User: The target is an ABM domain-containing protein from Rhodopseudomonas.

Target sequence: METDQARAIHLKLRCRGPDGQDLIDYLREAAPFYQELPGVTIRLLRNVERPGEFVEIVEYATREAFDADQIRIAEDQQMLKLLGRWRALLTDPPVVEHYEDISTSIG

Starting binder: NEEEKELKKIIEFLEKIIENEYFSEQLKEAAKKLIEFLKKHIDDVEEFLKKIIKKYPAKERRRFYYRTALKLKRKGDNVKSLFERLIASL

Here is the predicted structure of the unmutated complex.
């Protein structure tokens, strides 16, 4: 079965501290674990005008990878431990949105 | 009894989604609506679960429940009809 619709999660984050260095340090440590699941890539964008604000992007090469990671996020004990550390770095609840990648529709 | 345990696992799984801030608010709301449907229609749901348990391993079943919640998020209304269509497509 072709389950190939690439997807992404966008998380808008407000971090503790003046420049969000703790989030950068966290992801340097955690991203290898996130990416152990095939087809998962992490990107981090920092707001140039408000340096403590970020967009974390989790990219999934296929729908199958996205579905598998949704289950891991909900139930994997090591992931839940990491997400607890991640949440403690934030001053506010993140804004989380799910996207499908339709870049092929535009060439 | 097996289907009763499965129903508890489904609700527990949906509650994990609701409690997890890595999920969108729209998905959490859909999960809440699905929980309400499951609790209102226990007998019908357990009859469906008897069939699902015999047919599919646990990973496939969890993906089904997650996809049901996701579809409900997009449509936001008739949980029973959506659930029946998803089962028929398996």
């Amino acid at each position: 079965m072709e389950t190939d619709q690439a997807r992404a999660i966008h998380l808008k984050l407000r971090c503790r501290g003046p420049d969000g260095q703790d989030l950068i340090d966290y992801l340097r440590e955690a991203a290898p674990f996130y990416q152990e699941l095939p087809g998962v890539t992490i990107r981090l964008l920092r707001n140039v005008e408000r340096p403590g604000e970020f967009v974390e992007i989790v990219e999934y090469a296929t729908r199958e990878a996205f579905d598998a990671d949704q289950i891991r996020i909900a139930e994997d004990q090591q992931m839940l431990k990491l997400l607890g550390r991640w949440r403690a770095l934030l001053t506010d609840p993140p804004v989380v949105e799910h996207y499908e990648d339709i870049s092929t529709s535009i060439g | 009894n097996e289907e009763e345990k499965e129903l508890k696992k489904i609700i527990e799984f949906l509650e994990k989604i609701i409690e997890n801030e890595y999920f969108s608010e729209q998905l959490k709301e859909a999960a809440k609506k699905l929980i309400e449907f499951l609790k209102k229609h226990i007998d019908d749901v357990e009859e469906f679960l008897k069939k699902i348990i015999k047919k599919y391993p646990a990973k496939e079943r969890r993906r089904f429940y997650y996809r049901t919640a996701l579809k409900l998020k997009r449509k936001g209304d008739n949980v029973k009809s959506l659930f029946e269509r998803l089962i028929a497509s398996l």

Advisor: All structures and binding changes discussed here are computed predictions, not laboratory measurements.

User: With the starting binder as the baseline, what is the net effect of L to P at position 27?

Advisor: A predicted loss in binding. Binder L27 only grazes target Q70 and H98, yet the mutant has no reliable docked position. Proline probably disrupts the binder's second helix.

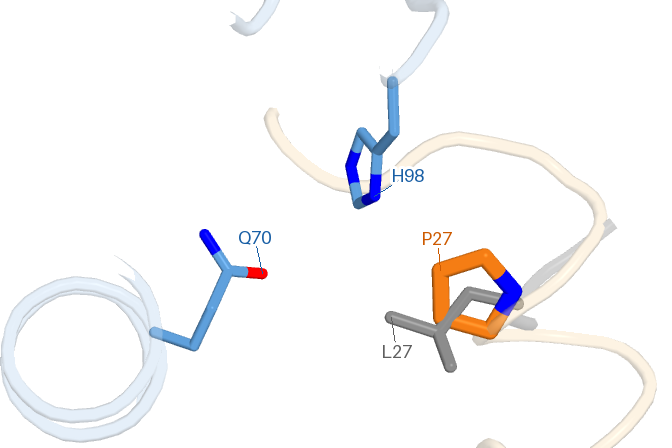
L to P at binder position 27 near target Q70 and H98, with the old side chain gray, the new one orange and target residues blue. Only one of the repeated predictions is pictured each time, with dashes for its possible hydrogen bonds; some don't hold up in repeat predictions, and the text doesn't count them.

User: True or false: K to N at position 16 outperforms the baseline.

Advisor: False, they are predicted to tie. K16, in the first helix, brushes target A74 and E75, while asparagine brushes only A74. Little seems to depend on these light contacts.

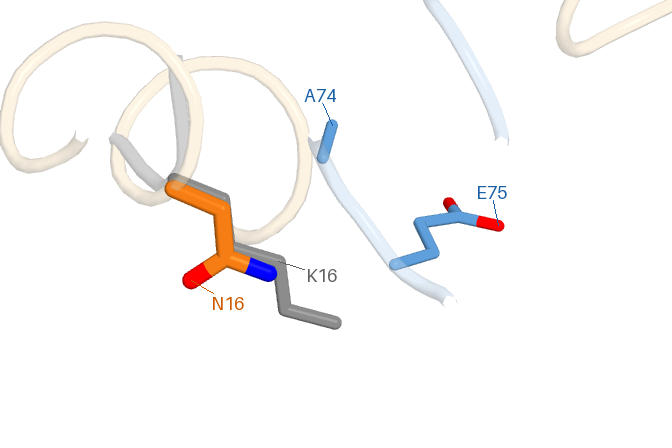
K to N at binder position 16, with target A74 and E75.

User: Is R to H at position 67 a gain, a loss or neutral?

Advisor: Neutral, as modelled. Binder R67, in the fourth helix, forms a salt bridge with target D67 but sits near the like-charged target R63. Histidine hydrogen-bonds to both and rests against D67, apparently an even trade.

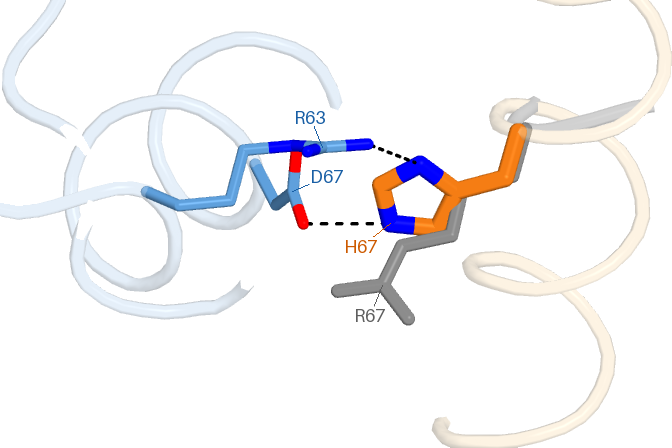
R to H at binder position 67, with target R63 and D67.

User: What is the net effect of K to F at position 16 together with K to E at position 73?

Advisor: Predicted binding falls. The lysines only skim the target, K16 at A74 and E75 and K73 at H98, yet the mutant finds no dependable placement. Those contacts don't explain the loss, and neither mutation can be blamed individually.

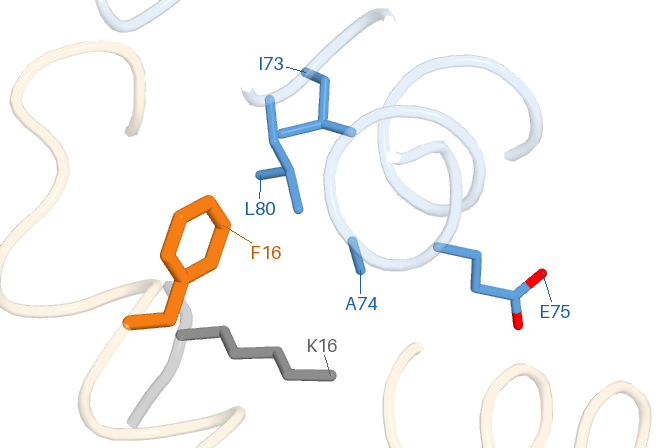
K to F at binder position 16, with target I73, A74, E75 and L80.

User: True or false: F to L at position 23 beats the baseline.

Advisor: False, it is predicted to do far worse. F23, in the loop after the first helix, lies against target Q70, I73 and A74. With leucine, the docking becomes uncertain, suggesting that this patch needs a broad, flat ring.

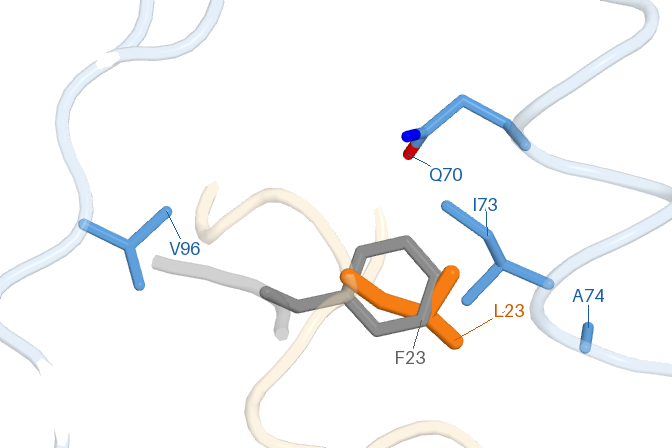
F to L at binder position 23, with target Q70, I73, A74 and V96.

User: How would you label E to W at position 21?

Advisor: A predicted gain. In the same loop, E21 touches target P94 and forms a salt bridge with R87. Tryptophan gives up the bridge but spreads across target W86, R87, L90, D92, P93 and P94. Covering this largely nonpolar surface probably outweighs the lost charge pair. This mutant becomes the baseline.

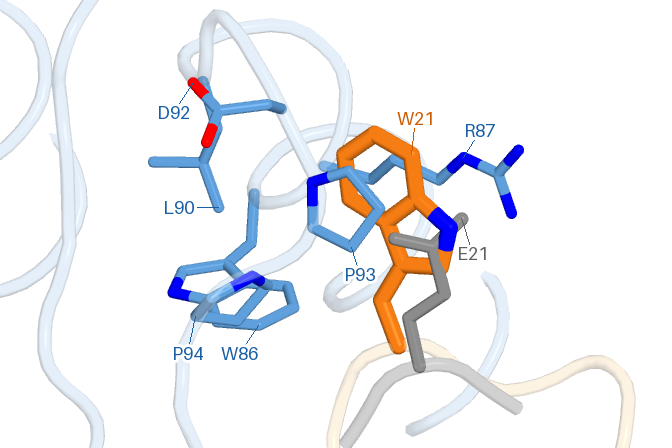
E to W at binder position 21, with target W86, R87, L90, D92, P93 and P94.

User: What is the net effect of F to L at position 48 plus R to V at position 63?

Advisor: A net gain in predicted binding. Position 48, in the third helix, has no stable target contact with either side chain, and position 63 grazes target I71 either way. Neighboring binder R62 now leans on I71, which may help, but the mutations' contributions can't be separated. Both join the baseline.

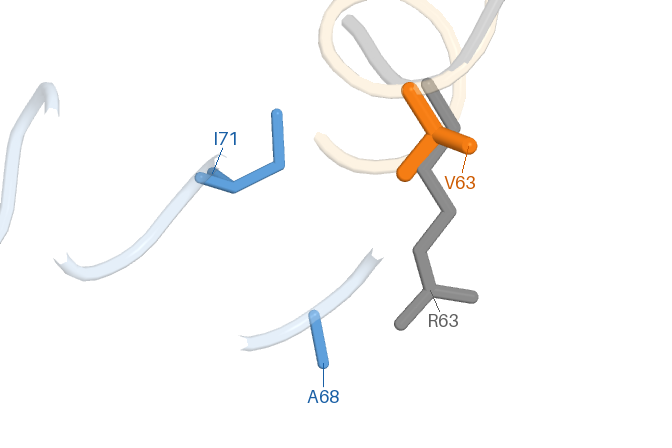
R to V at binder position 63, with target A68 and I71.

User: True or false: Y to L at position 22 improves on the baseline.

Advisor: False, it is expected to bind far worse. The loop residue Y22 nestles among target L11, V58, I73, L83 and W86 and hydrogen-bonds to E56. The mutant has no credible bound arrangement, probably because leucine neither fills that pocket nor supplies the hydroxyl.

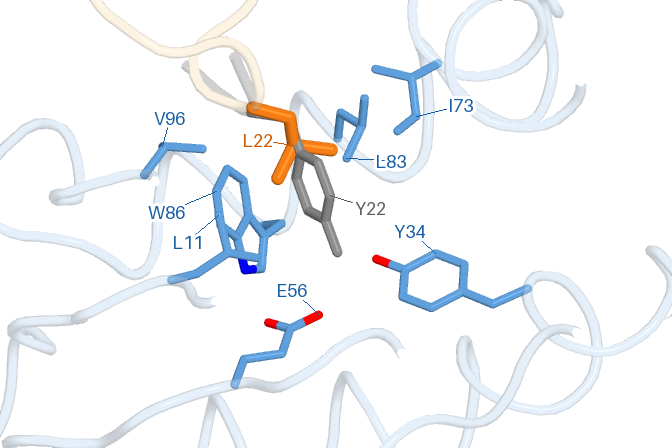
Y to L at binder position 22, with target L11, Y34, E56, I73, L83, W86 and V96.

User: Gain, loss or neutral: L to E at position 70?

Advisor: A large predicted gain. Binder L70, in the fourth helix, hardly reaches target R63 and H98. Glutamate forms salt bridges with target R7 and R63, so a negative charge appears to suit this positive patch. The mutation is carried into the baseline.

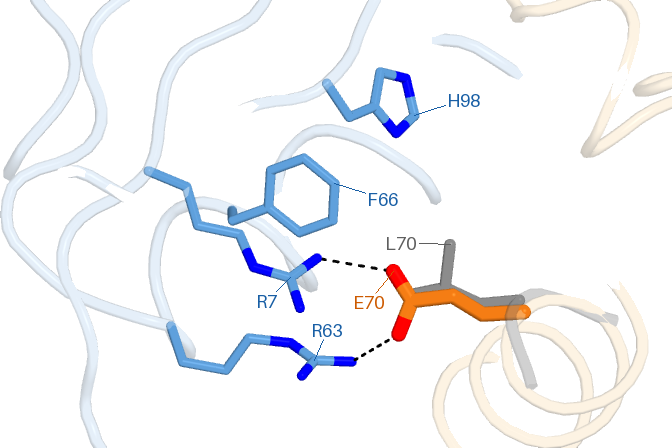
L to E at binder position 70, with target R7, R63, F66 and H98.

User: What does R to Y at position 67 do overall?

Advisor: It sharply lowers predicted binding. Tyrosine trades the salt bridge with target D67 for a hydrogen bond and packing. Binder R74 now sits near the like-charged target R7 and R63, binder F13 and R62 leave target I71, and binder K16 loses a salt bridge the baseline has with target E75. Histidine was tolerated in the starting binder, so the larger ring may be shifting the interface.

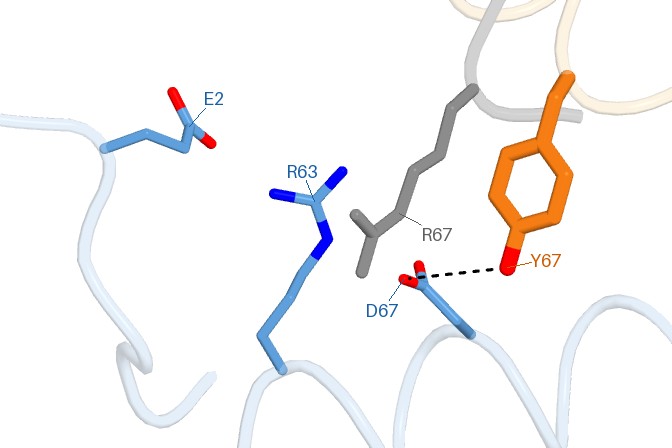
R to Y at binder position 67, with target E2, R63 and D67.

User: True or false: N to S at position 78 outdoes the baseline.

Advisor: False, the prediction is a tie. Neither side chain at this loop position keeps contact with the target. Binder R74 gains a salt bridge with target E2, without evident benefit.

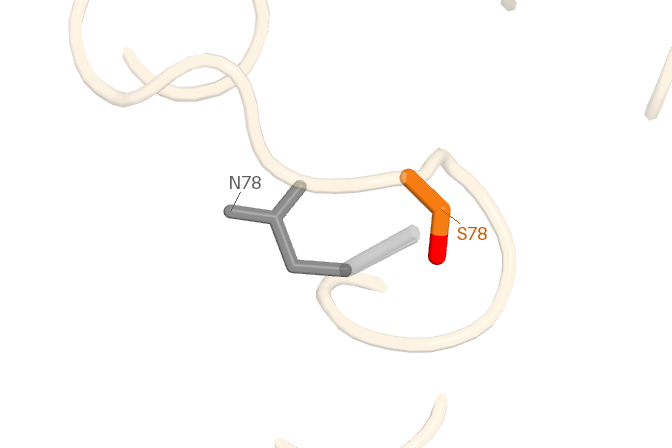
N to S at binder position 78, with no target residue close enough to draw.

User: Which label fits F to Y at position 23?

Advisor: Neutral, by prediction. Like phenylalanine, tyrosine lies against target I73 and A74, and it hydrogen-bonds to the backbone of Q70 and A74. Given the leucine result, the ring seems to be what counts.

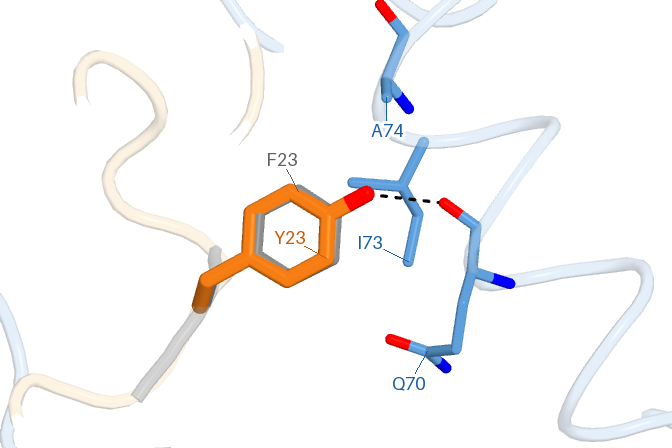
F to Y at binder position 23, with target Q70, I73 and A74.

User: What is the net effect of F to V at position 13?

Advisor: A large loss in predicted binding. F13, in the first helix, covers target I71, A74 and E75, whereas valine only brushes E75. Binder Y66 shifts from target F66 toward I71 and A74, and binder K16 loses its salt bridge. Valine is probably too small to brace this side of the interface.

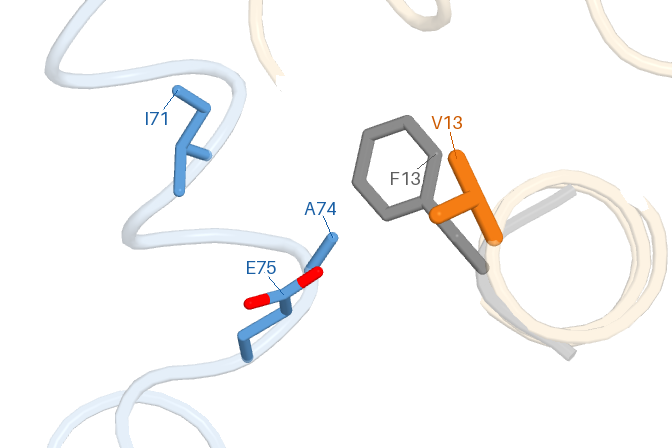
F to V at binder position 13, with target I71, A74 and E75.

User: True or false: S to F at position 24 surpasses the baseline.

Advisor: False, it is predicted to underperform. The loop residue S24 rests on target V96. Phenylalanine instead lands on target Q70, I73 and A74, and binder F23 loses Q70. The two rings seem to compete for one patch.

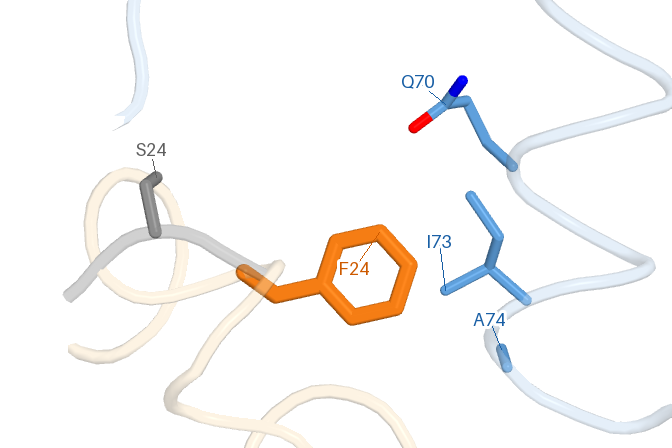
S to F at binder position 24, with target Q70, I73 and A74 and the old binder laid onto the new pose.

User: How would you label F to L at position 13 combined with H to N at position 41?

Advisor: A predicted loss. Leucine keeps target E75 but loses I71 and A74, while loop position 41 makes no lasting target contact before or after. The smaller residue at 13 is the likelier cause, echoing valine, though this pair doesn't isolate it.

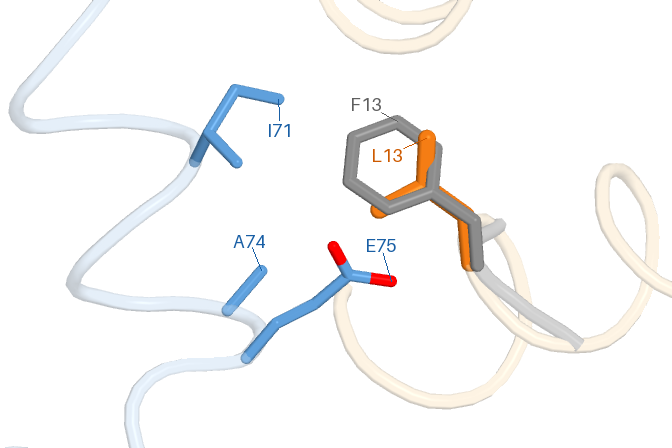
F to L at binder position 13, with target I71, A74 and E75.

User: What is the net effect of R to D at position 62?

Advisor: Predicted binding weakens. R62, in the fourth helix, leans on target I71 and forms a salt bridge with E75. Aspartate keeps I71 but puts a negative charge beside E75, and binder F13 loses target A74. Repulsion replacing attraction is the probable cause.

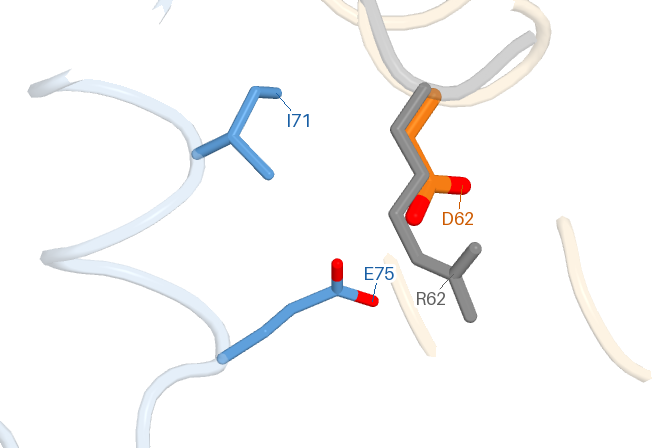
R to D at binder position 62, with target I71 and E75.

User: Which design is best overall?

Advisor: The baseline carrying E to W at 21, F to L at 48, R to V at 63 and L to E at 70. Its modelled interface is confident, and it is predicted to bind far better than the start.

Final binder: NEEEKELKKIIEFLEKIIENWYFSEQLKEAAKKLIEFLKKHIDDVEELLKKIIKKYPAKERRVFYYRTAEKLKRKGDNVKSLFERLIASL

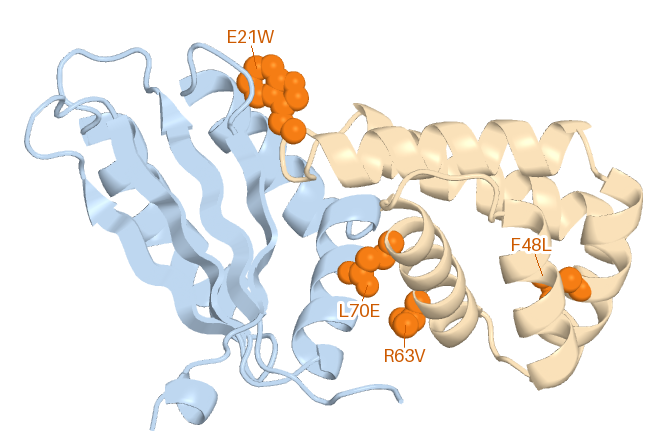
The final complex, with the target pale blue, the binder pale orange and side chains that differ from the start as orange spheres.

User: What does this target want from a binder?

Advisor: The predictions favor an aromatic loop: W21 across the target surface from W86 to P94, Y22 in the nonpolar pocket with its hydroxyl at target E56, and F or Y at 23 against target I73 and A74. Binder F13 adds another ring over target I71, A74 and E75.

They also favor complementary charges along the fourth helix, with binder E70 facing target R7 and R63, and binder R62 facing target E75. At 67, arginine pairs with target D67, and histidine did as well in the starting binder.

They disfavor smaller aliphatic residues at binder positions 13, 22 and 23, a bulky ring at 24, proline at 27, a negative charge at 62 and tyrosine at 67.